# Reshaping a nanobody against a UPF0235 protein

Our target is the UPF0235 protein SAMN05428979_3401, from Alphaproteobacteria.

Target sequence: MNARSPRPFEQVAGGGLRLRVRVTPKAAHDRVDGVVTRDDGLCVLKLRVRAVPDKGAANRAVIAFVARLLGLPKRDVRLVSGAAARVKLLELDADAQELAARLCSICDRAG

Starting nanobody, numbered sequentially along the chain: QVQLQESGGGLVQAGGSLRLSCAASGTTISIHNMGWYRQAPGKEREFVATILPDGRTYYADSVKGRFTISRDNAKNTVYLQMNSLKPEDTAVYYCAVNIGGGRKGLYWGQGTQVTVSS

Predicted starting complex, target first:
Amino acid sequence: MNARSPRPFEQVAGGGLRLRVRVTPKAAHDRVDGVVTRDDGLCVLKLRVRAVPDKGAANRAVIAFVARLLGLPKRDVRLVSGAAARVKLLELDADAQELAARLCSICDRAG
Amino acid sequence: QVQLQESGGGLVQAGGSLRLSCAASGTTISIHNMGWYRQAPGKEREFVATILPDGRTYYADSVKGRFTISRDNAKNTVYLQMNSLKPEDTAVYYCAVNIGGGRKGLYWGQGTQVTVSS
Repeated sequence: MNARSPRPFEQVAGGGLRLRVRVTPKAAHDRVDGVVTRDDGLCVLKLRVRAVPDKGAANRAVIAFVARLLGLPKRDVRLVSGAAARVKLLELDADAQELAARLCSICDRAG
Repeated sequence: QVQLQESGGGLVQAGGSLRLSCAASGTTISIHNMGWYRQAPGKEREFVATILPDGRTYYADSVKGRFTISRDNAKNTVYLQMNSLKPEDTAVYYCAVNIGGGRKGLYWGQGTQVTVSS
């Protein structure tokens, strides 16, 4: 109930979460950089990944990093949109309440 | 076959403490995400706490700071220490393990009743 900060994720019908990420490739380390609200009001989780800026490599790295970050198998992290874009939409196939708790902890720690 | 057996529930006054235990068989808890959920009458089951294979823990906002999830891998047992209990913590508490991944990979125990009186 306490919605002090916008979150880069939302529940989907049927369970699970959608997570918006903005990806910076070719970084020294995979890491979470924080949360930012775009001009259109959408909130995104900023990530950096070591992968080169090749779209396929960056997408695979983001899926692997998010899976590792949340303790999910890679198959439970699916790229839904933004394969060629910096902002990507991921679907996460696990209990939505549990995922929200993990993501809130990650977002709060990064910010 | 995976079986989870919760114990340690009971009646306690507000402000009190209880420790729940979950003994697992048919799976090794150290390699899976383990968790606790609860369900009050007439309400949907809600997430309480989880512990990951690498030891990271996460909590619902409503219990953060009051509840602690832990495990003993040698005993294949997960615990929930519940302090500063409130009447709104009254529920059946379920241990859960995620074996198959995804939303459909969760297995549940039979539950243990926790009742917190004013």

All the structures and binding effects here are computed rather than measured, and they may be mistaken.

## CDR2 and CDR3

We begin by changing the binder's Tyr58 to Asn. This CDR2 tyrosine rests against Arg102 and Ser105 on a target helix. The result is a large predicted loss, and the model can no longer place the nanobody with confidence. In this setting, the ring probably supplies packing that a small amide cannot replace unaided.

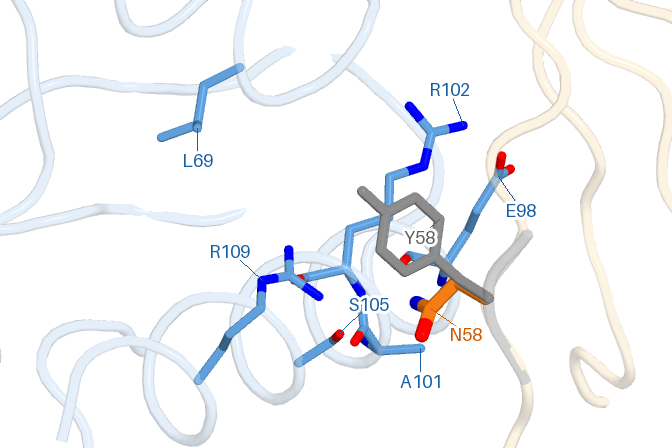
Tyr58 to Asn, overlaid on the earlier pose, with the old side chain in gray, the new one in orange and target residues including Arg102 and Ser105 in blue. Each close-up shows one of several predicted models, with close polar atoms joined by dashes; the description keeps to bonds found in a majority of the models.

The starting design remains our template, the best design so far, and we now take Tyr58 to Lys, replacing the same ring. This variant is far less likely to bind, by the model, and finds no convincing position on the target. Besides losing the ring, it may suffer from putting a positive charge beside the target's Arg102.

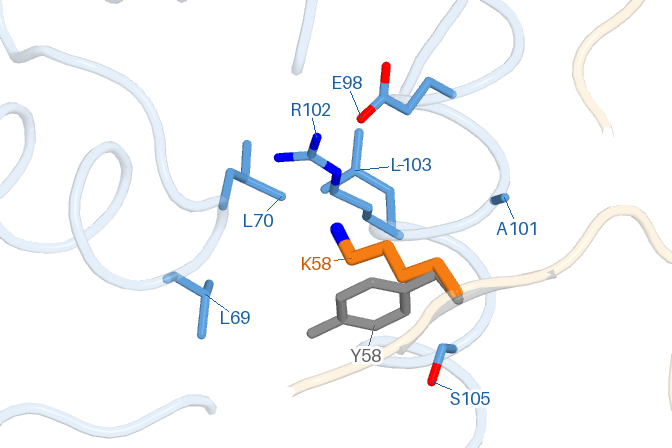
Tyr58 to Lys, overlaid on the earlier pose, near target Ala101, Arg102 and Ser105.

Over in CDR3, we change Gly102 to Leu. The glycine's backbone hydrogen-bonds to target Asp76 and to the backbone of Asp93. We get a poorer predicted binder. Leucine lies against target Ala94 and Asp95, but the hydrogen bonds are gone, which suggests that its bulk displaces the loop.

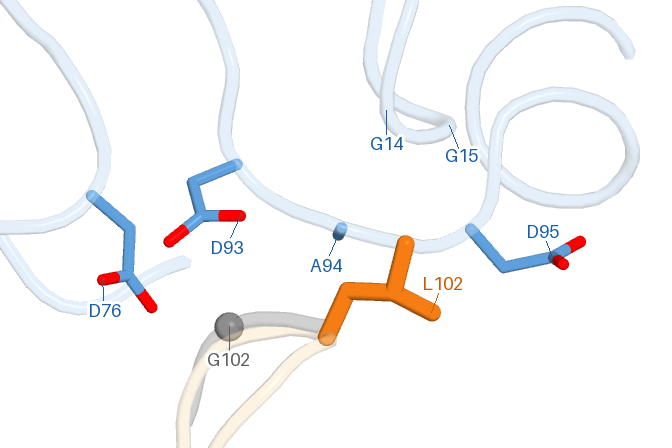
Gly102 to Leu, with target Asp76, Asp93, Ala94 and Asp95.

Next we combine Leu52 to Met, Tyr58 to Glu and Gly100 to Asn. On the target, Leu52 grazes Leu70, Gly71 and Arg102, Tyr58 covers Arg102 and Ser105, and the Gly100 backbone bonds to Arg75. The combination is predicted to be very damaging. No reliable complex emerges, and this variant cannot tell us how to divide the blame.

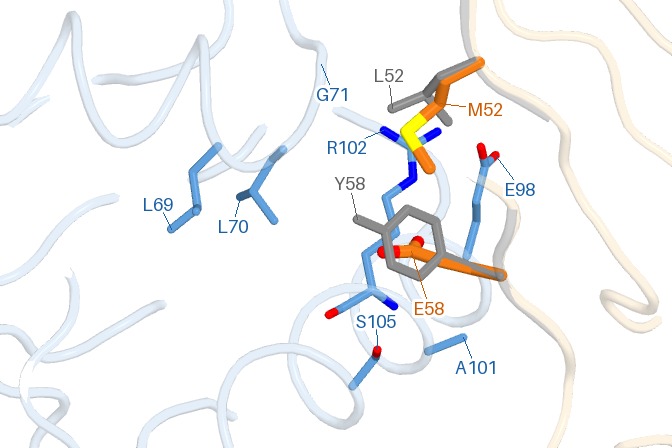
Tyr58 to Glu and Leu52 to Met, overlaid on the earlier pose, with target Leu70, Gly71, Arg102 and Ser105.

Still on the starting template, we change Leu106 to Tyr in CDR3, where the leucine makes no lasting contact with the target. The predicted gain is large, and this becomes our template. Tyrosine settles against target Ala94 and Asp95 and hydrogen-bonds to Glu98 and the Asp95 backbone. The binder's Gly101 backbone also gains a bond to target Asp76, while its Tyr37 and Gly100 lose theirs to Asp95 and Arg75, respectively. The likely benefit is that an idle position now offers both a ring for packing and a polar group for bonding.

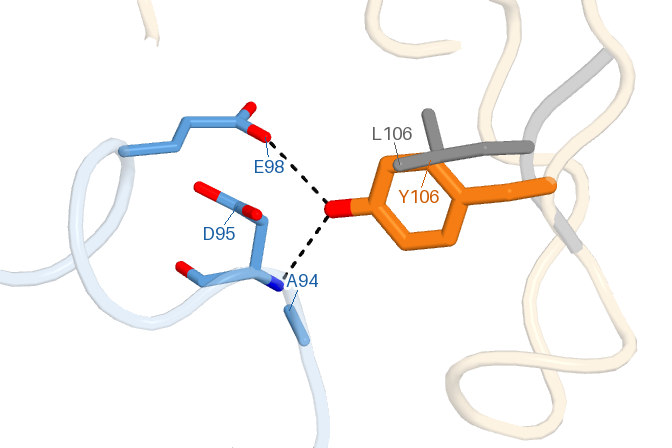
Leu106 to Tyr, with target Ala94, Asp95 and Glu98.

## Around the target's Glu98 and Arg102

With Tyr106 in place, we try Tyr58 to Glu alone, again replacing the ring that lies on target Arg102 and Ser105. It is a much poorer predicted binder, with no dependable placement. You might expect glutamate to pair with the arginine, but the target's Glu98 is also nearby, and repulsion may add to the cost of lost packing.

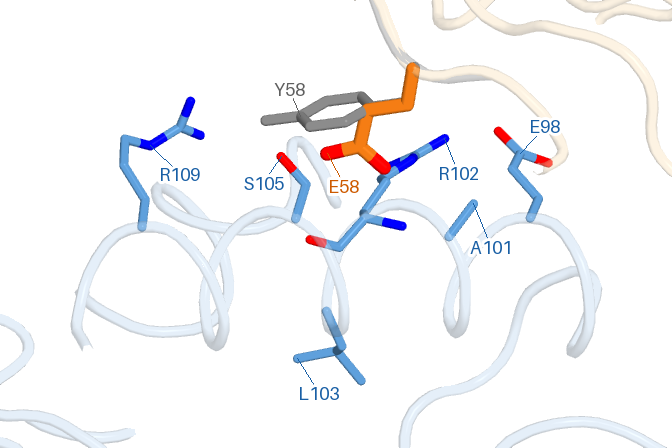
Tyr58 to Glu, overlaid on the earlier pose, with target Glu98, Arg102 and Ser105.

In CDR1 we take Asn33 to Gln. The asparagine hydrogen-bonds to the backbone of target Gly71. Lengthening it is predicted to be damaging. Glutamine bonds to target Glu98 instead, so the extra methylene seems to carry the amide away from a useful backbone partner.

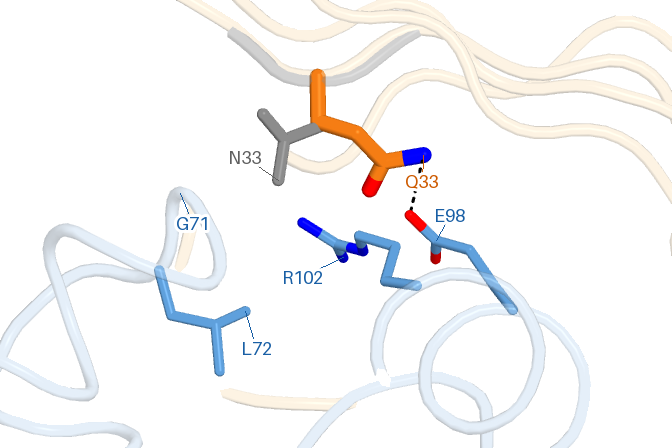
Asn33 to Gln, with target Gly71 and Glu98.

Now consider Thr50 to Asn, Tyr58 to Asn and Arg103 to Met together. Thr50 touches and hydrogen-bonds to target Glu98, Tyr58 sits on the helix as before, and Arg103 bonds to the backbone of target Gly14. This variant is more likely to bind, by the model, and all three mutations enter the template.

Asn50 keeps the bond to Glu98, Asn58 fits against target Ala101 and Arg102, and Met103 leans on Asp95. The binder's Asn33 now nestles against target Gly71 and bonds to Glu98 and the Leu70 backbone. Meanwhile, its Arg56 releases the backbone of target Arg68 and Leu69, and its Gly102 releases Asp76. Remember that Tyr58 to Asn alone is a large predicted loss on the starting design. Its new companions, or Tyr106, may let the nanobody sit in a way that needs no ring there, but we cannot credit any single mutation.

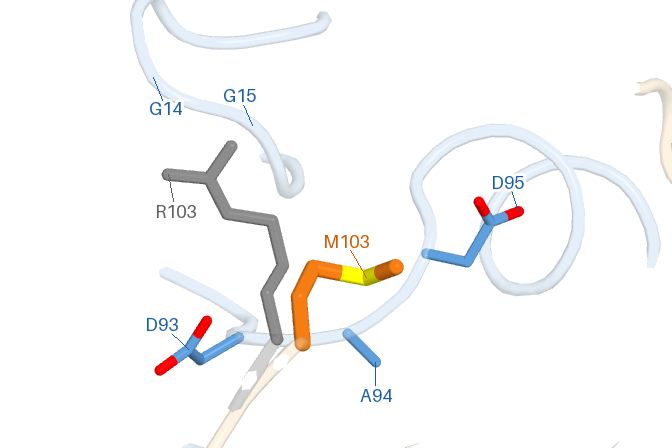
Arg103 to Met, with target Gly14, Asp93, Ala94 and Asp95.

## The target's loops at Gly71 and Asp95

From this template we change Pro53 to Ile, Asn98 to His and Gly101 to Ala. Pro53 brushes target Gly71, Asn98 brushes Leu72 and Ala94, and the Gly101 backbone bonds to Asp76. Together they bring a large predicted loss. Ile53 has no stable partner, His98 only skims target Asp76 and Ala94, and Ala101 trades its hydrogen bond for contact with Arg75. The binder's Arg56 recovers its backbone bonds, but Asn33 loses its hold on Leu70, Gly71 and Glu98. Added bulk may be shifting the loops.

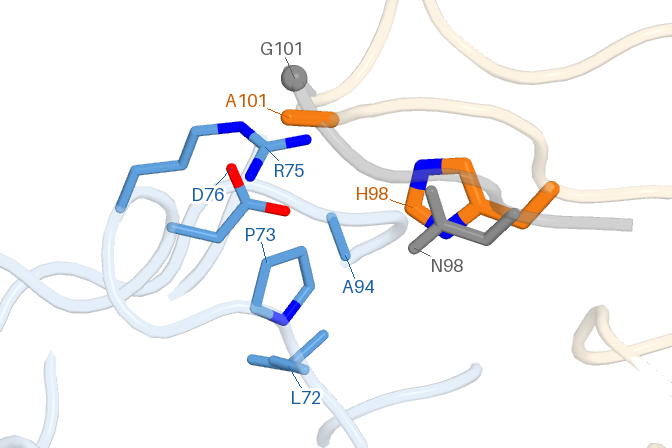
Gly101 to Ala and Asn98 to His, with target Leu72, Arg75, Asp76 and Ala94.

What about Leu52 to Ile? In the current template, this leucine is seated against target Leu70, Gly71 and Arg102. The isomer is a poorer predicted binder. It keeps Gly71 and Arg102 but misses Leu70, and the binder's Asn33 loses its contacts with Leu70 and Gly71. Branching nearer the backbone probably fits this spot less well, despite new hydrogen bonds from the binder's Asn50 and Arg56.

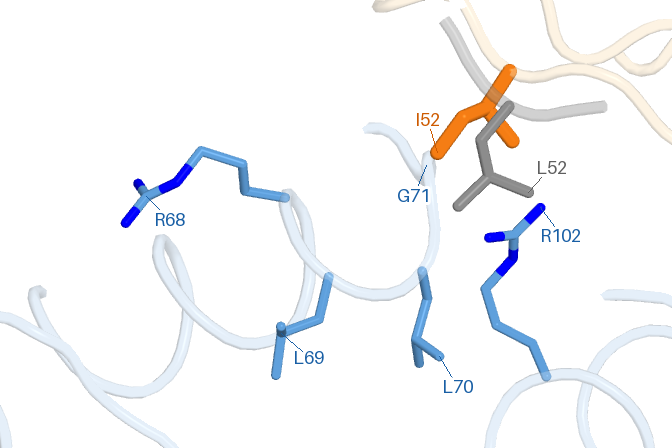
Leu52 to Ile, with target Leu70, Gly71 and Arg102.

We next take Met103 to Lys, replacing the side chain that leans on target Asp95. By the model, binding becomes far less likely. Despite the acidic neighbourhood, lysine forms no salt bridge and only grazes target Gly14 and Asp93. Farther off, the binder's Asn33 and Leu52 both lose target Leu70. The variant seems to give up packing for a charge that finds no partner.

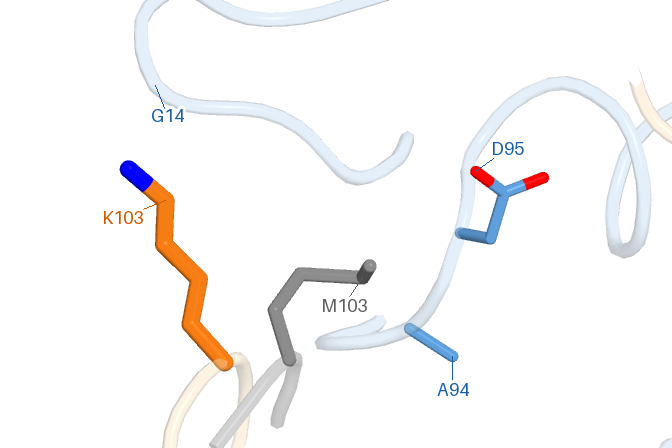
Met103 to Lys, with target Gly14, Ala94 and Asp95.

## Along the helix from Glu98 to Arg109

Back in CDR2, we change Arg56 to His. The binder's arginine sits close to the target's Arg102, which is also positive. This mutation is predicted to be advantageous, and we carry it forward. Histidine rests against Arg102, and at target Glu98 the binder's Asn50 gains packing while Asn33 loses its bond. A mostly neutral ring plausibly relieves the repulsion and gives the target's arginine a surface to lie on.

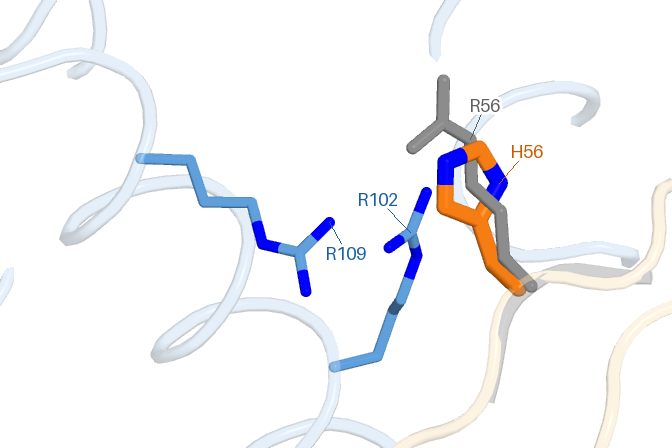
Arg56 to His, with target Arg102 and Arg109.

The next variant combines Pro53 to Ala, Gly101 to Val and Tyr106 to Lys. Pro53 lightly touches target Gly71, Gly101 bonds to Asp76, and Tyr106 engages Ala94, Asp95 and Glu98. Here we see a large predicted loss. Ala53 makes no persistent contact, Val101 meets target Pro73 and Arg75 instead of Asp76, and Lys106 forms a salt bridge with Glu98, which loses its bond to the binder's Asn50. The new charge pair apparently cannot cover the combined cost.

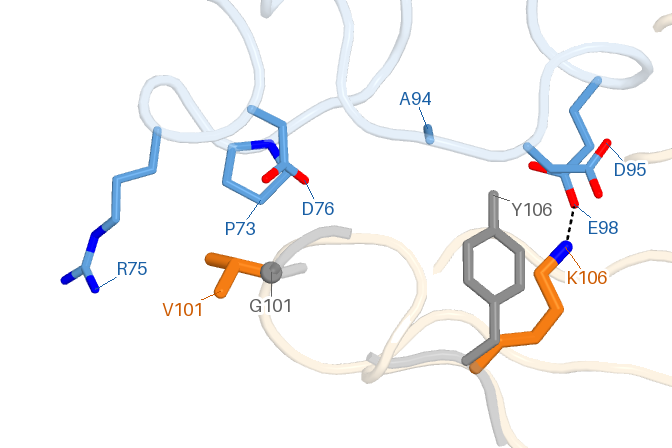
Tyr106 to Lys and Gly101 to Val, with target Pro73, Arg75, Asp95 and Glu98.

Now we make His56 to Glu, Asn58 to Ile and Gly100 to Leu. His56 contacts target Arg102, Asn58 contacts Ala101 and Arg102, and Gly100 skims Pro73, Arg75 and Asp76. The set is predicted to be strongly damaging. Yet the local contacts look attractive: Glu56 forms salt bridges with target Arg102 and Arg109, Ile58 keeps the same partners, and the Leu100 backbone bonds to Arg75. These do not explain the result. The cost may lie elsewhere, since the binder's Asn33 and Leu52 again let go of target Leu70.

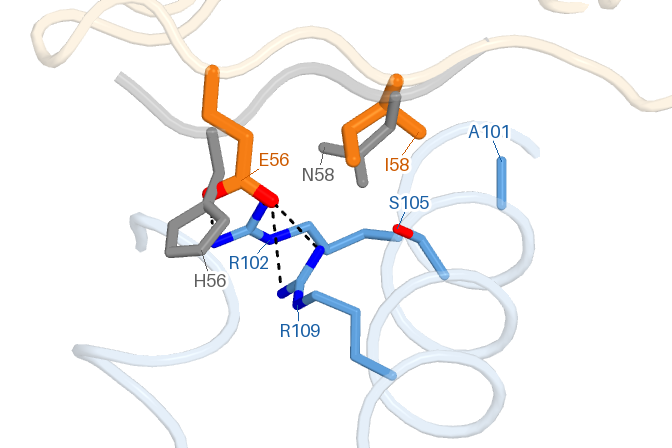
Asn58 to Ile and His56 to Glu, with target Ala101, Arg102 and Arg109.

We then change only Asn58 to Glu, where the amide lies against target Ala101 and Arg102. A much poorer predicted binder results, and its position on the target is uncertain. Every variant with glutamate here behaves this way, which suggests that this stretch of helix accommodates the acid badly.

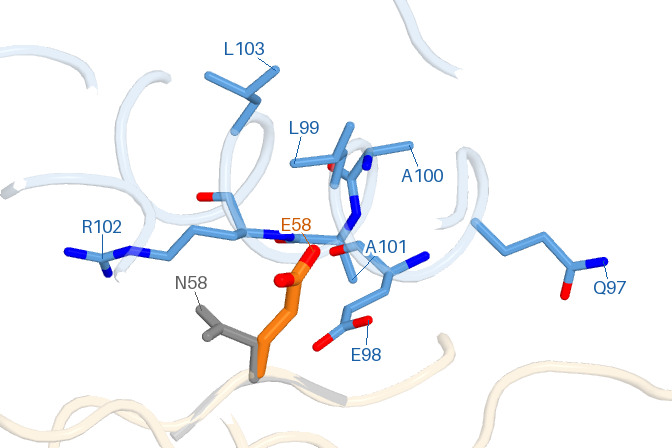
Asn58 to Glu, overlaid on the earlier pose, with target Glu98, Ala101 and Arg102.

## CDR1 and CDR2 beside the target's Leu70

Returning to CDR1, we take Asn33 to Phe. The asparagine bonds to the backbone of target Leu70 and sits against Gly71. The predicted loss is large, and the model settles on no trustworthy complex. Phenylalanine's side chain cannot make that hydrogen bond, and it is probably too big for the space.

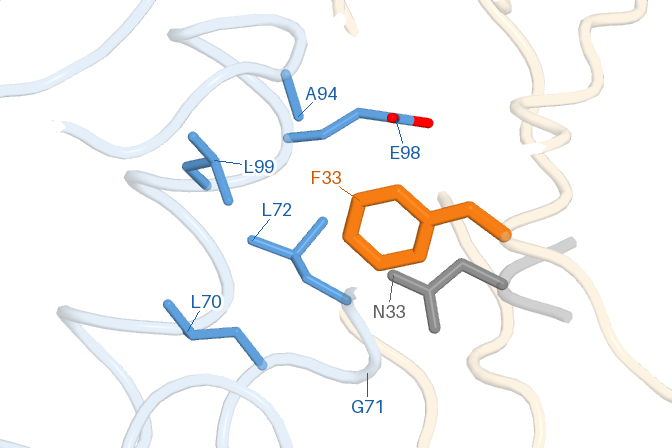
Asn33 to Phe, overlaid on the earlier pose, with target Leu70, Gly71 and Glu98.

Another variant brings together Asn50 to Gly, Leu52 to Ser and Gly102 to Ala. Asn50 touches and bonds to target Glu98, Leu52 covers Leu70, Gly71 and Arg102, and Gly102 just reaches Asp76 and Asp93. It is less likely to bind, by the model, so the template stands. Gly50 and Ser52 make only glancing contact with target Arg102, while the Ala102 backbone bonds to Asp76. Trimming the CDR2 side chains probably removes more than that bond restores.

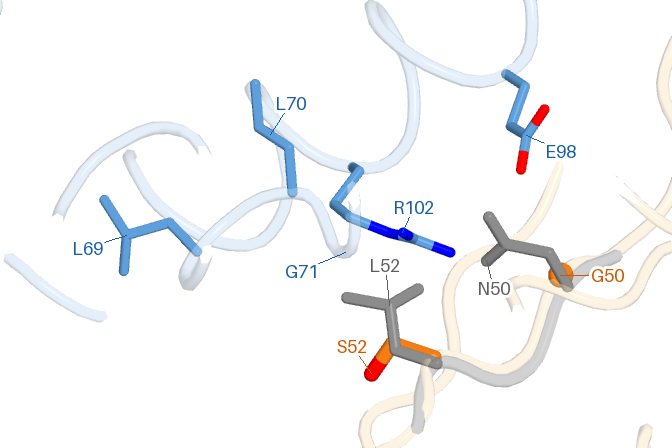
Leu52 to Ser and Asn50 to Gly, with target Leu70, Gly71, Glu98 and Arg102.

## The whole interface

The best design overall carries Thr50 to Asn, Arg56 to His, Tyr58 to Asn, Arg103 to Met and Leu106 to Tyr. It is a far better predicted binder than the start, with a confidently modelled interface.

Final sequence: QVQLQESGGGLVQAGGSLRLSCAASGTTISIHNMGWYRQAPGKEREFVANILPDGHTNYADSVKGRFTISRDNAKNTVYLQMNSLKPEDTAVYYCAVNIGGGMKGYYWGQGTQVTVSS

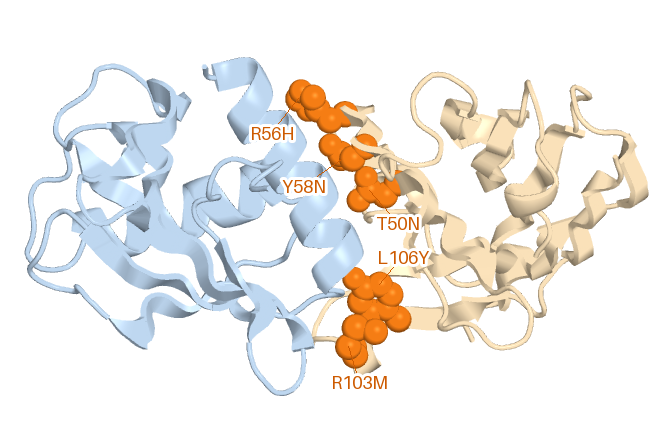
The final complex, with the target in pale blue, the binder in pale orange and the side chains that differ from the start as orange spheres.

So what does this target want? In CDR3, the predictions favor side chains that lie against the target's Ala94 and Asp95 region: tyrosine at 106, which also bonds to Glu98, and methionine rather than lysine at 103. They favor keeping the binder's glycines at 100 to 102, although only Gly102 is changed in isolation. The unchanged framework contributes too, with Tyr37 bonding to target Asp95 and Glu98, Phe47 lying on Gln97, Glu98 and Ala101, and Asp61 pairing with Arg4.

In CDR1 and CDR2, the predictions favor a short amide at 33 and leucine at 52, both meeting target Leu70 and Gly71, along with a hydrogen-bonding side chain at 50 for Glu98. Facing target Arg102, they prefer histidine to arginine at 56. Position 58 depends on context, taking tyrosine in the starting design and asparagine only in company with other mutations.

They argue against glutamate or lysine at 58, larger side chains at 33, and trimming 50 and 52 together. Although this surface is rich in charges, the variants that add salt bridges are poorer predicted binders overall, and the model favors close-fitting, largely neutral side chains that pack and hydrogen-bond.